# Side-chain changes in a minibinder for a putative bacterial hydrolase

The target was the putative metal-dependent hydrolase J7W16_07575, from bacteria.

Target sequence: MDTLRYPIGLFTYNEEESGQLFQVWIDEIKQLPTKLRAAVEGLSEVELDTTYRPQGWTVRQVVHHVADSHMNAYIRFKLALTEENPTIKPYDEGEWAQLADSKLDIDISLKLLEALHARWSILIESLTEEDLQKVFSHPEHMSTITLRESVANYAWHGKHHTAHITERFKRIG

Starting binder sequence: GELTDAELKALAEEIGAILQKYLDPLDKEIIARSTSNKVDEEAGTVTYTFRYMVAEKNGIEPDDYYGFIYVDVIITVR

Predicted starting complex, target first:
């Protein structure tokens, strides 16, 4: 396993334990904007433009990517709640990370995440078990993804990218 | 009957290890996994789905799909 790419391991999900872990995932999603802001606090512009691993994204790109990813996830949640098994549109995250807005001051995306996660957390907390079993589909395969698993995935995703930043600078000493 | 959480995790790891050996010569890797189940009370069975997200090595991040597929291993127990 590549520990630079997967500093907290791969995403794993076991439906059997999902009931007892669900509140933990909600709390992790709520905390992500604060945790990500703390992870980048005090970094210089040179540090922000340092890659988190060889040939990987810069820390700046990672922060803007989390915002891009979670905006997409939030929309997919609402589509799954309001439509029957909608097909989502995937996006090319590598190409998005090259766009001009990924070069901005990171505070713009940190503020976006604070507002987004405030809305997203309220939405997730309102879901019944019936809602959590609602699904969306990726256009290139027959498999569906439940909202319950998606909550687990994005709790991991925020921690995953936060660890890219915190682990990178632990090794600069 | 139903498998415990520990048994499911162990089985998911064993299946994943077997799958990864098959994927290695194809230059592919497991980037995520999930397990779910469905009880059929009429049949007296439990069906487990072990899902693996597979992508090109050194490919995209696992949070969105660009170039990966799902592999489902379905096991029914009585």
């Amino acid at each position: 396993m590549d520990t630079l790419r997967y500093p907290i391991g791969l995403f794993t999900y076991n439906e059997e334990e999902s009931g007892q872990l669900f509140q933990v995932w909600i709390d992790e999603i709520k905390q992500l904007p604060t945790k990500l802001r703390a992870a980048v606090e005090g970094l210089s512009e040179v540090e922000l433009d340092t890659t988190y691993r060889p040939q990987g994204w810069t820390v700046r790109q990672v922060v803007h990517h989390v915002a891009d990813s979670h905006m997409n996830a939030y929309i997919r949640f609402k589509l799954a709640l309001t439509e029957e098994n909608p097909t989502i549109k995937p996006y090319d995250e590598g190409e998005w990370a090259q766009l001009a807005d990924s070069k901005l001051d990171i505070d713009i995306s940190l503020k976006l995440l604070e507002a987004l996660h405030a809305r997203w957390s309220i939405l997730i907390e309102s879901l019944t078990e019936e809602d959590l079993q609602k699904v969306f589909s990726h256009p290139e395969h027959m498999s569906t993804i439940t909202l319950r698993e998606s909550v687990a995935n994005y709790a991991w995703h925020g921690k995953h990218h936060t660890a890219h930043i915190t682990e990178r600078f632990k090794r600069i000493g | 009957g139903e498998l415990t959480d520990a048994e499911l995790k162990a089985l998911a790891e064993e299946i994943g290890a077997i799958l990864q050996k098959y994927l290695d010569p194809l230059d592919k890797e497991i980037i995520a996994r999930s397990t779910s189940n469905k009880v059929d009370e009429e049949a007296g069975t439990v069906t487990y789905t072990f899902r693996y997200m597979v992508a090109e090595k050194n490919g995209i991040e696992p949070d969105d799909y660009y170039g990966f597929i799902y592999v489902d291993v379905i096991i029914t127990v009585r």

All structures and outcomes here were computed, and none was measured in an assay.

1. Changing leucine 8 to tyrosine, in the binder's first helix, made predicted binding stronger than in the starting design. Leu8 had rested against the target's Glu16, while Tyr8 reached both Glu16 and Asn14. The larger ring, with its polar tip, probably covered this polar patch better. This design became the reference, the best so far and the basis for further changes.

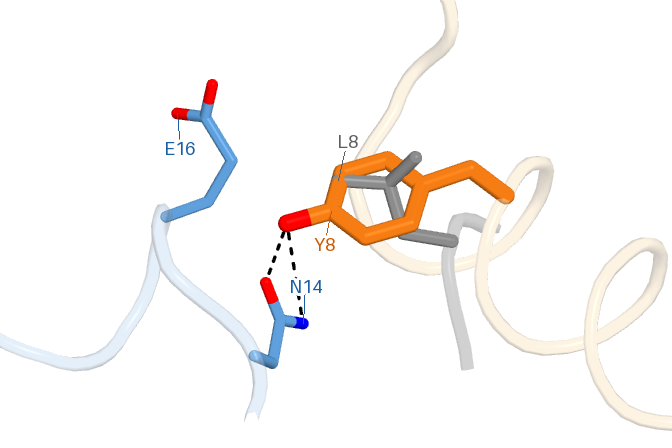
Leucine 8 to tyrosine beside target Asn14 and Glu16, with the old side chain gray, the new one orange and target residues blue. Only one of the repeated predictions is pictured each time, with dashes for its possible hydrogen bonds; only those that persist from model to model count as bonds in the text.

2. Serine 36 to tyrosine in the first strand, with isoleucine 69 to histidine in the third, ranked higher and became the reference. Ser36 had touched only the target's Glu15. Tyr36 also lay against target Tyr13 and Glu149, and hydrogen-bonded to the latter. Position 69 met target His141 before and after, so the tyrosine looked the likelier contributor, though this design did not separate the two.

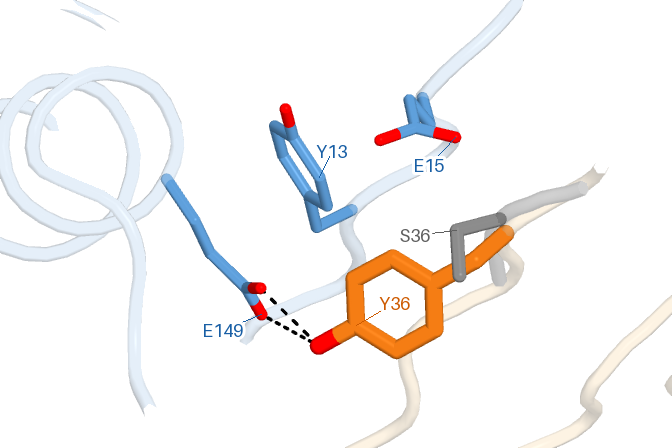
Serine 36 to tyrosine, with target Tyr13, Glu15 and Glu149.

3. Glutamate 2 to histidine, in the loop at the binder's start, left the ranking about the same. Glu2 had sat near another negative charge, the target's Glu16, and His2 found no lasting partner. Relieving that repulsion apparently mattered little, perhaps because a chain end can move away easily. The reference stayed.

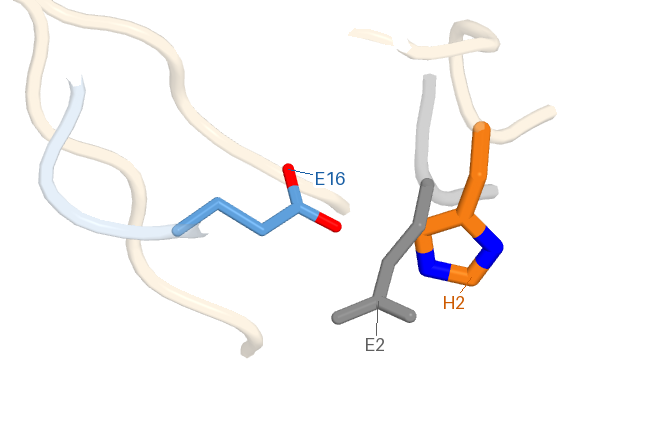
Glutamate 2 to histidine, with target Glu16.

4. Glutamate 2 to aspartate, tyrosine 8 to glutamine, lysine 9 to tyrosine and glutamate 61 to valine together made no clear difference and were not kept. On the binder's helix, Gln8 hydrogen-bonded to target Asn14 and Glu16, while Tyr9 traded a salt bridge with target Glu17 for a hydrogen bond and packing. In a binder loop, Val61 lost the glutamate's contacts with target Tyr52 and Trp57. Asp2 had no stable partner. Gains and losses may have cancelled, or each may have been small.

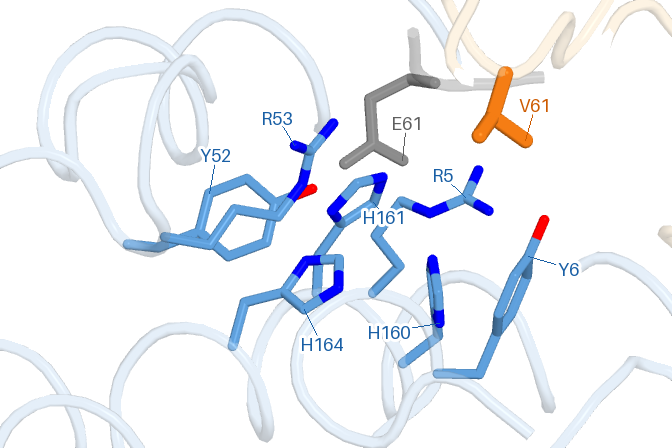
Glutamate 61 to valine, with target residues including Arg5, Tyr6, Tyr52 and Arg53.

5. Tyrosine 8 to glutamine, threonine 35 to isoleucine and asparagine 37 to lysine were favored by the calculation, and all were carried forward. Positions 35 and 37, on the binder's first strand, kept their backbone hydrogen bonds to the target. Ile35 added packing against target Asn14, and Lys37 formed a salt bridge with target Glu16, a plausible benefit beside a run of glutamates. Gln8 exchanged the ring's packing for hydrogen bonding to Glu16 as well as Asn14. No single change could be credited.

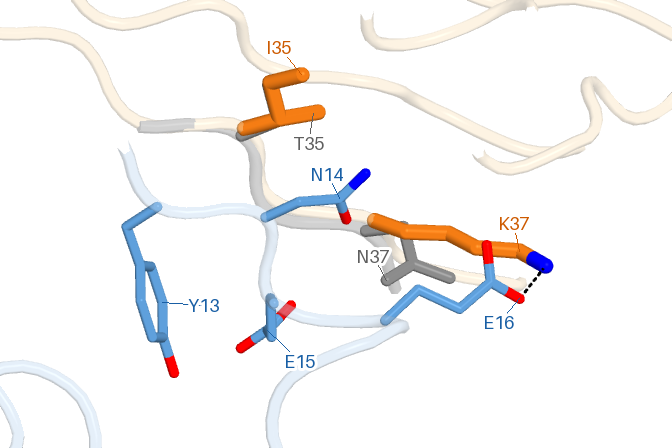
Threonine 35 to isoleucine and asparagine 37 to lysine, with target Tyr13, Asn14, Glu15 and Glu16.

6. A design with aspartate 5 to alanine, glutamate 61 to lysine and proline 62 to tryptophan ranked level with the reference and was set aside. On the helix, Ala5 replaced a like-charge approach to target Glu17 with simple packing. In the loop, Lys61 gave up contacts with target Tyr52 and Trp57 and a salt bridge to Arg53, and the bulky Trp62 settled against nothing on the target. Relief at the helix may have offset losses at the loop.

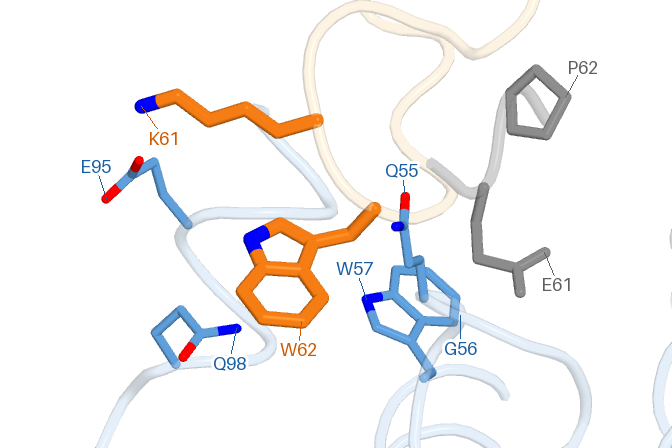
Glutamate 61 to lysine and proline 62 to tryptophan, with the old binder laid onto the new pose near target Gln55, Trp57 and Glu95.

7. Isoleucine 30 to tyrosine, arginine 51 to leucine and glutamate 61 to lysine were predicted to destabilize the complex, so the reference stood. Tyr30, on the first strand, made fuller contact with target Leu10. Leu51, on the second, lost the arginine's light touch on target Ser143 and Thr144, and Lys61 again shed the glutamate's interactions. Since design 6 had tolerated Lys61, suspicion fell on positions 30 and 51, although their contacts did not clearly explain the drop.

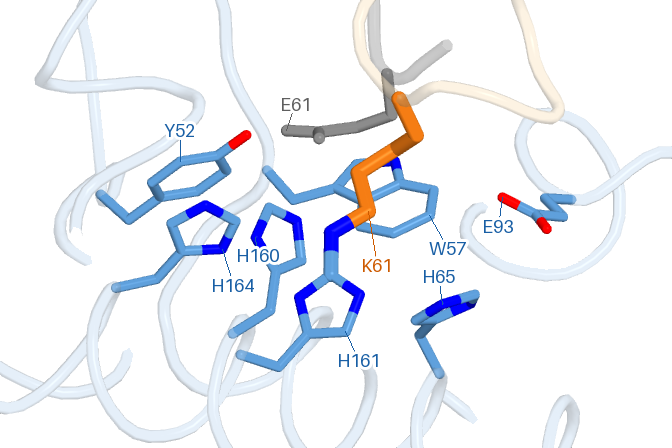
Glutamate 61 to lysine, with target residues including Tyr52, Trp57, Glu93 and His160.

8. With lysine 9 to tyrosine, tyrosine 36 to isoleucine, aspartate 63 to histidine and aspartate 64 to tyrosine, predicted binding was far weaker, and the design was dropped. Ile36 only grazed target Glu15 and Glu149, lacking the tyrosine's reach and hydroxyl. In the loop, His63 lost a hydrogen bond to target His161, and Tyr64 lost a backbone hydrogen bond to target Glu93. Tyr9 behaved as in design 4, which suggested that the damage lay in the strand, the loop or both.

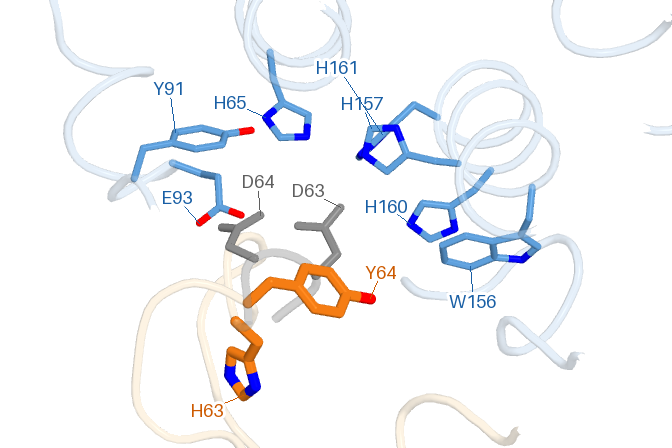
Aspartate 63 to histidine and aspartate 64 to tyrosine, with target residues including His65, Glu93, Trp156 and His161.

9. Tyrosine 36 to serine, made alone, ranked far lower. Serine was too short to do more than brush target Glu15, so the packing against Tyr13 and the hydrogen bond to Glu149 disappeared. Farther away, binder Phe68 lost contact with target His141, and binder Tyr66 shifted from target Pro90 to Ile145. This isolated Tyr36 as important and suggested that its loss had also hurt design 8. The reference kept its tyrosine.

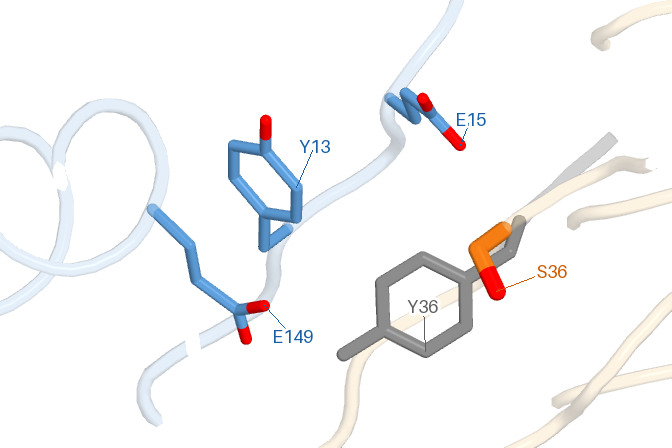
Tyrosine 36 to serine, with target Tyr13, Glu15 and Glu149.

10. Isoleucine 31 to glutamate in the first strand, paired with arginine 51 to leucine, was strongly disfavored by the calculation and discarded. The binder adopted a different pose. Ile31 had skimmed target Tyr6, Leu10 and Phe11, whereas Glu31 formed a salt bridge with target Arg5 but also approached the negative Asp2. Leu51 now lay against target His141. The new contacts apparently did not compensate for the rearrangement. Both designs containing Leu51 had ranked lower, but neither tested it alone.

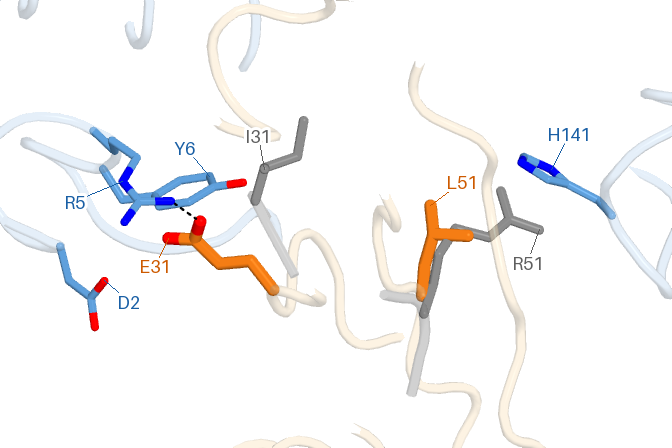
Isoleucine 31 to glutamate and arginine 51 to leucine, with the old binder laid onto the new pose near target Asp2, Arg5, Tyr6 and His141.

11. Aspartate 5 to isoleucine, glycine 59 to arginine, histidine 69 to isoleucine and tyrosine 70 to phenylalanine were predicted to stabilize the complex, giving a new reference. Ile5 removed a negative charge beside target Glu17 and nestled against both Glu16 and Glu17. On the third strand, Phe70 kept contact with target Ser143 and exchanged His141 for Ile145, a natural partner for a nonpolar ring. Arg59 and Ile69 made only glancing contacts, while binder Arg51 gained a hydrogen bond to the backbone of target Thr144. Positions 5 and 70 offered the most plausible explanations, but neither was isolated.

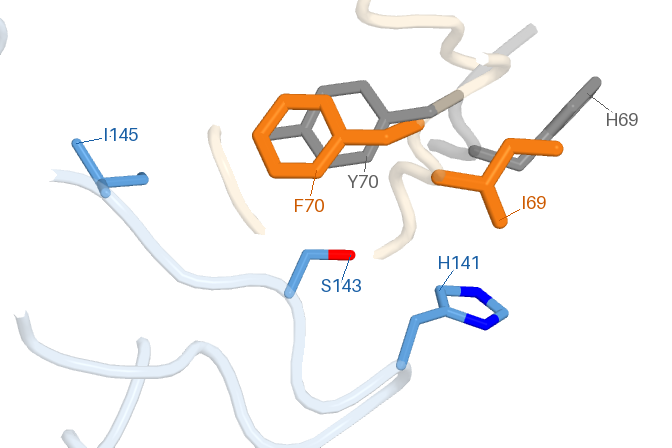
Tyrosine 70 to phenylalanine and histidine 69 to isoleucine, with target His141, Ser143 and Ile145.

12. Isoleucine 31 to phenylalanine and aspartate 64 to proline left predicted binding essentially unchanged and were not retained. Phe31 leaned on target Tyr6, and Pro64 removed a negative charge near target Glu93. Both looked helpful, but the neighboring binder Asp63 lost its hydrogen bond to target His161, possibly because proline constrained the loop.

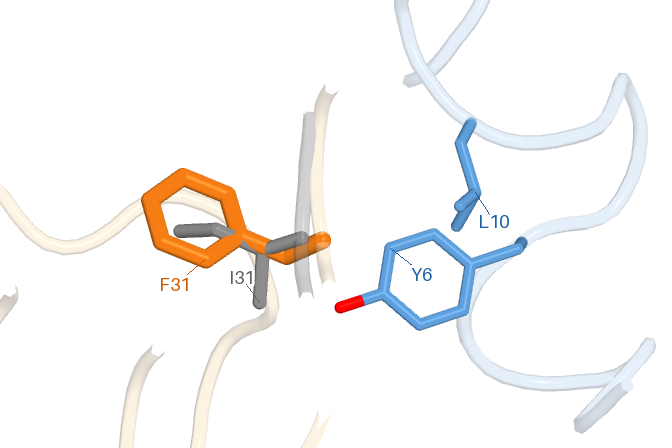
Isoleucine 31 to phenylalanine, with target Tyr6 and Leu10.

13. Glutamate 61 to alanine, on its own, ranked about the same, leaving the reference in place. Glu61 had hydrogen-bonded to target Tyr52 and the backbone of Trp57, packed against both and formed a salt bridge with Arg53. Ala61 merely touched target Glu93. The contacts alone would have suggested a loss. Perhaps polar interactions on a mobile loop scarcely repaid the cost of shedding water and holding still.

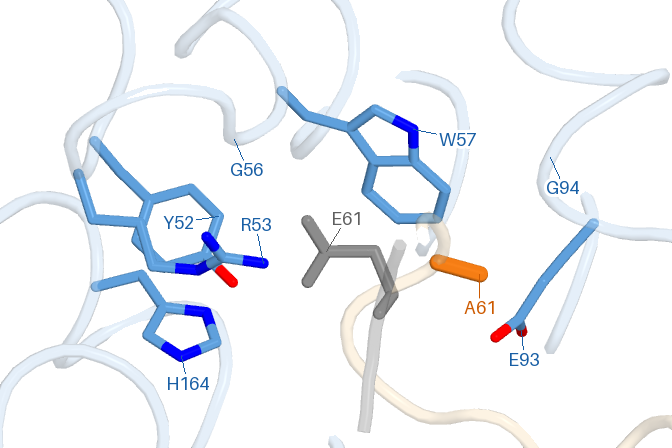
Glutamate 61 to alanine, with target residues including Tyr52, Arg53, Trp57 and Glu93.

14. Glutamate 61 to proline and phenylalanine 68 to valine, both loop changes, were neither favored nor disfavored, and the reference held. Pro61 sat against target Trp57 and Glu93 without the glutamate's polar bonds. Val68 lost the ring's contact with target His138 but made a backbone hydrogen bond to His141. The loop seemed able to swap one set of contacts for another at little cost.

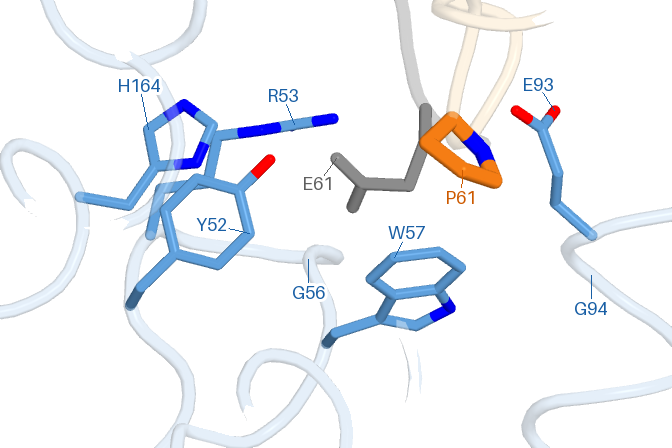
Glutamate 61 to proline, with target residues including Tyr52, Arg53, Trp57 and Glu93.

15. Combining alanine 32 to glycine, arginine 59 to proline, proline 62 to asparagine and glycine 67 to asparagine produced no clear shift in rank, and none was kept. On the first strand, Gly32 loosened the contact with target Phe11. In the loop, Asn62 lost the proline's packing against target Arg5 and Tyr6, Pro59 gained a backbone hydrogen bond to target Arg53, and Asn67 found no steady partner. Binder Asp64 also picked up a hydrogen bond to target Ser69, so the exchanges may have balanced.

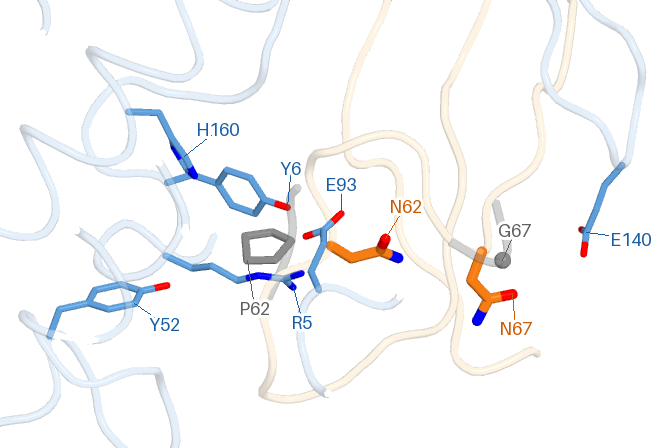
Proline 62 to asparagine and glycine 67 to asparagine, with target residues including Arg5, Tyr6, Glu93 and Glu140.

16. Glutamate 61 to aspartate left predicted binding about where it was, and the reference remained. The shorter acid kept the hydrogen bond to target Tyr52 and the packing against Tyr52 and Trp57, but lost the salt bridge to Arg53 and the bond to the Trp57 backbone. As with alanine, those interactions appeared dispensable.

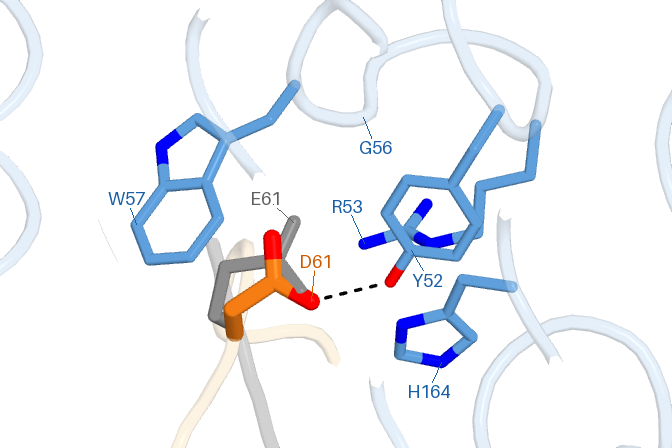
Glutamate 61 to aspartate, with target Tyr52, Arg53, Gly56, Trp57 and His164.

The best design overall was design 11, which ranked far higher than the start. It differed from the starting binder by carrying Ile5, Gln8, Ile35, Tyr36, Lys37, Arg59 and Phe70.

Final binder sequence: GELTIAEQKALAEEIGAILQKYLDPLDKEIIARSIYKKVDEEAGTVTYTFRYMVAEKNRIEPDDYYGFIFVDVIITVR

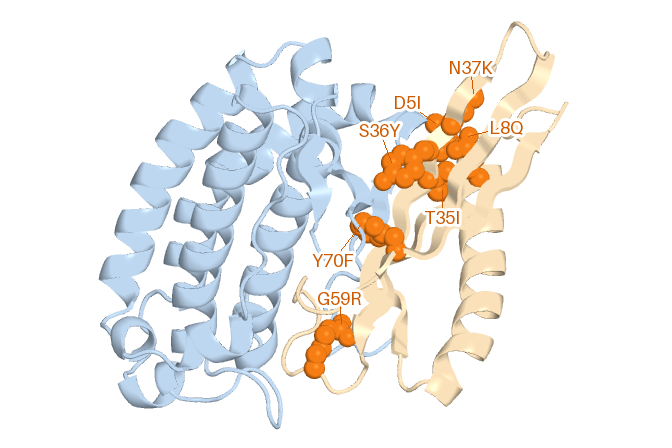
The whole final complex, with the target pale blue, the binder pale orange and side chains that differ from the start as orange spheres.

The predictions favored a binder whose first strand paired, backbone to backbone, with target Phe11, Tyr13 and Glu15. The clearest side-chain preference on that strand was tyrosine at position 36, whose ring covered target Tyr13 and Glu15 and whose hydroxyl could reach Glu149. Beside target Asn14, Glu16 and Glu17, the best design placed nonpolar residues at binder positions 5 and 35, a hydrogen-bonding residue at 8, and lysines at 9 and 37. It also set Phe70 against target Ile145. Support for these came mostly from grouped changes, although tyrosine alone outranked leucine at position 8.

The calculations argued most firmly against shrinking Tyr36. With less certainty, they also argued against an acid at binder position 5 or 31, leucine in place of Arg51, and bulky rings at both 63 and 64. Binder positions 2 and 61 were tolerant, even though Glu61 looked so well connected in the modelled complex.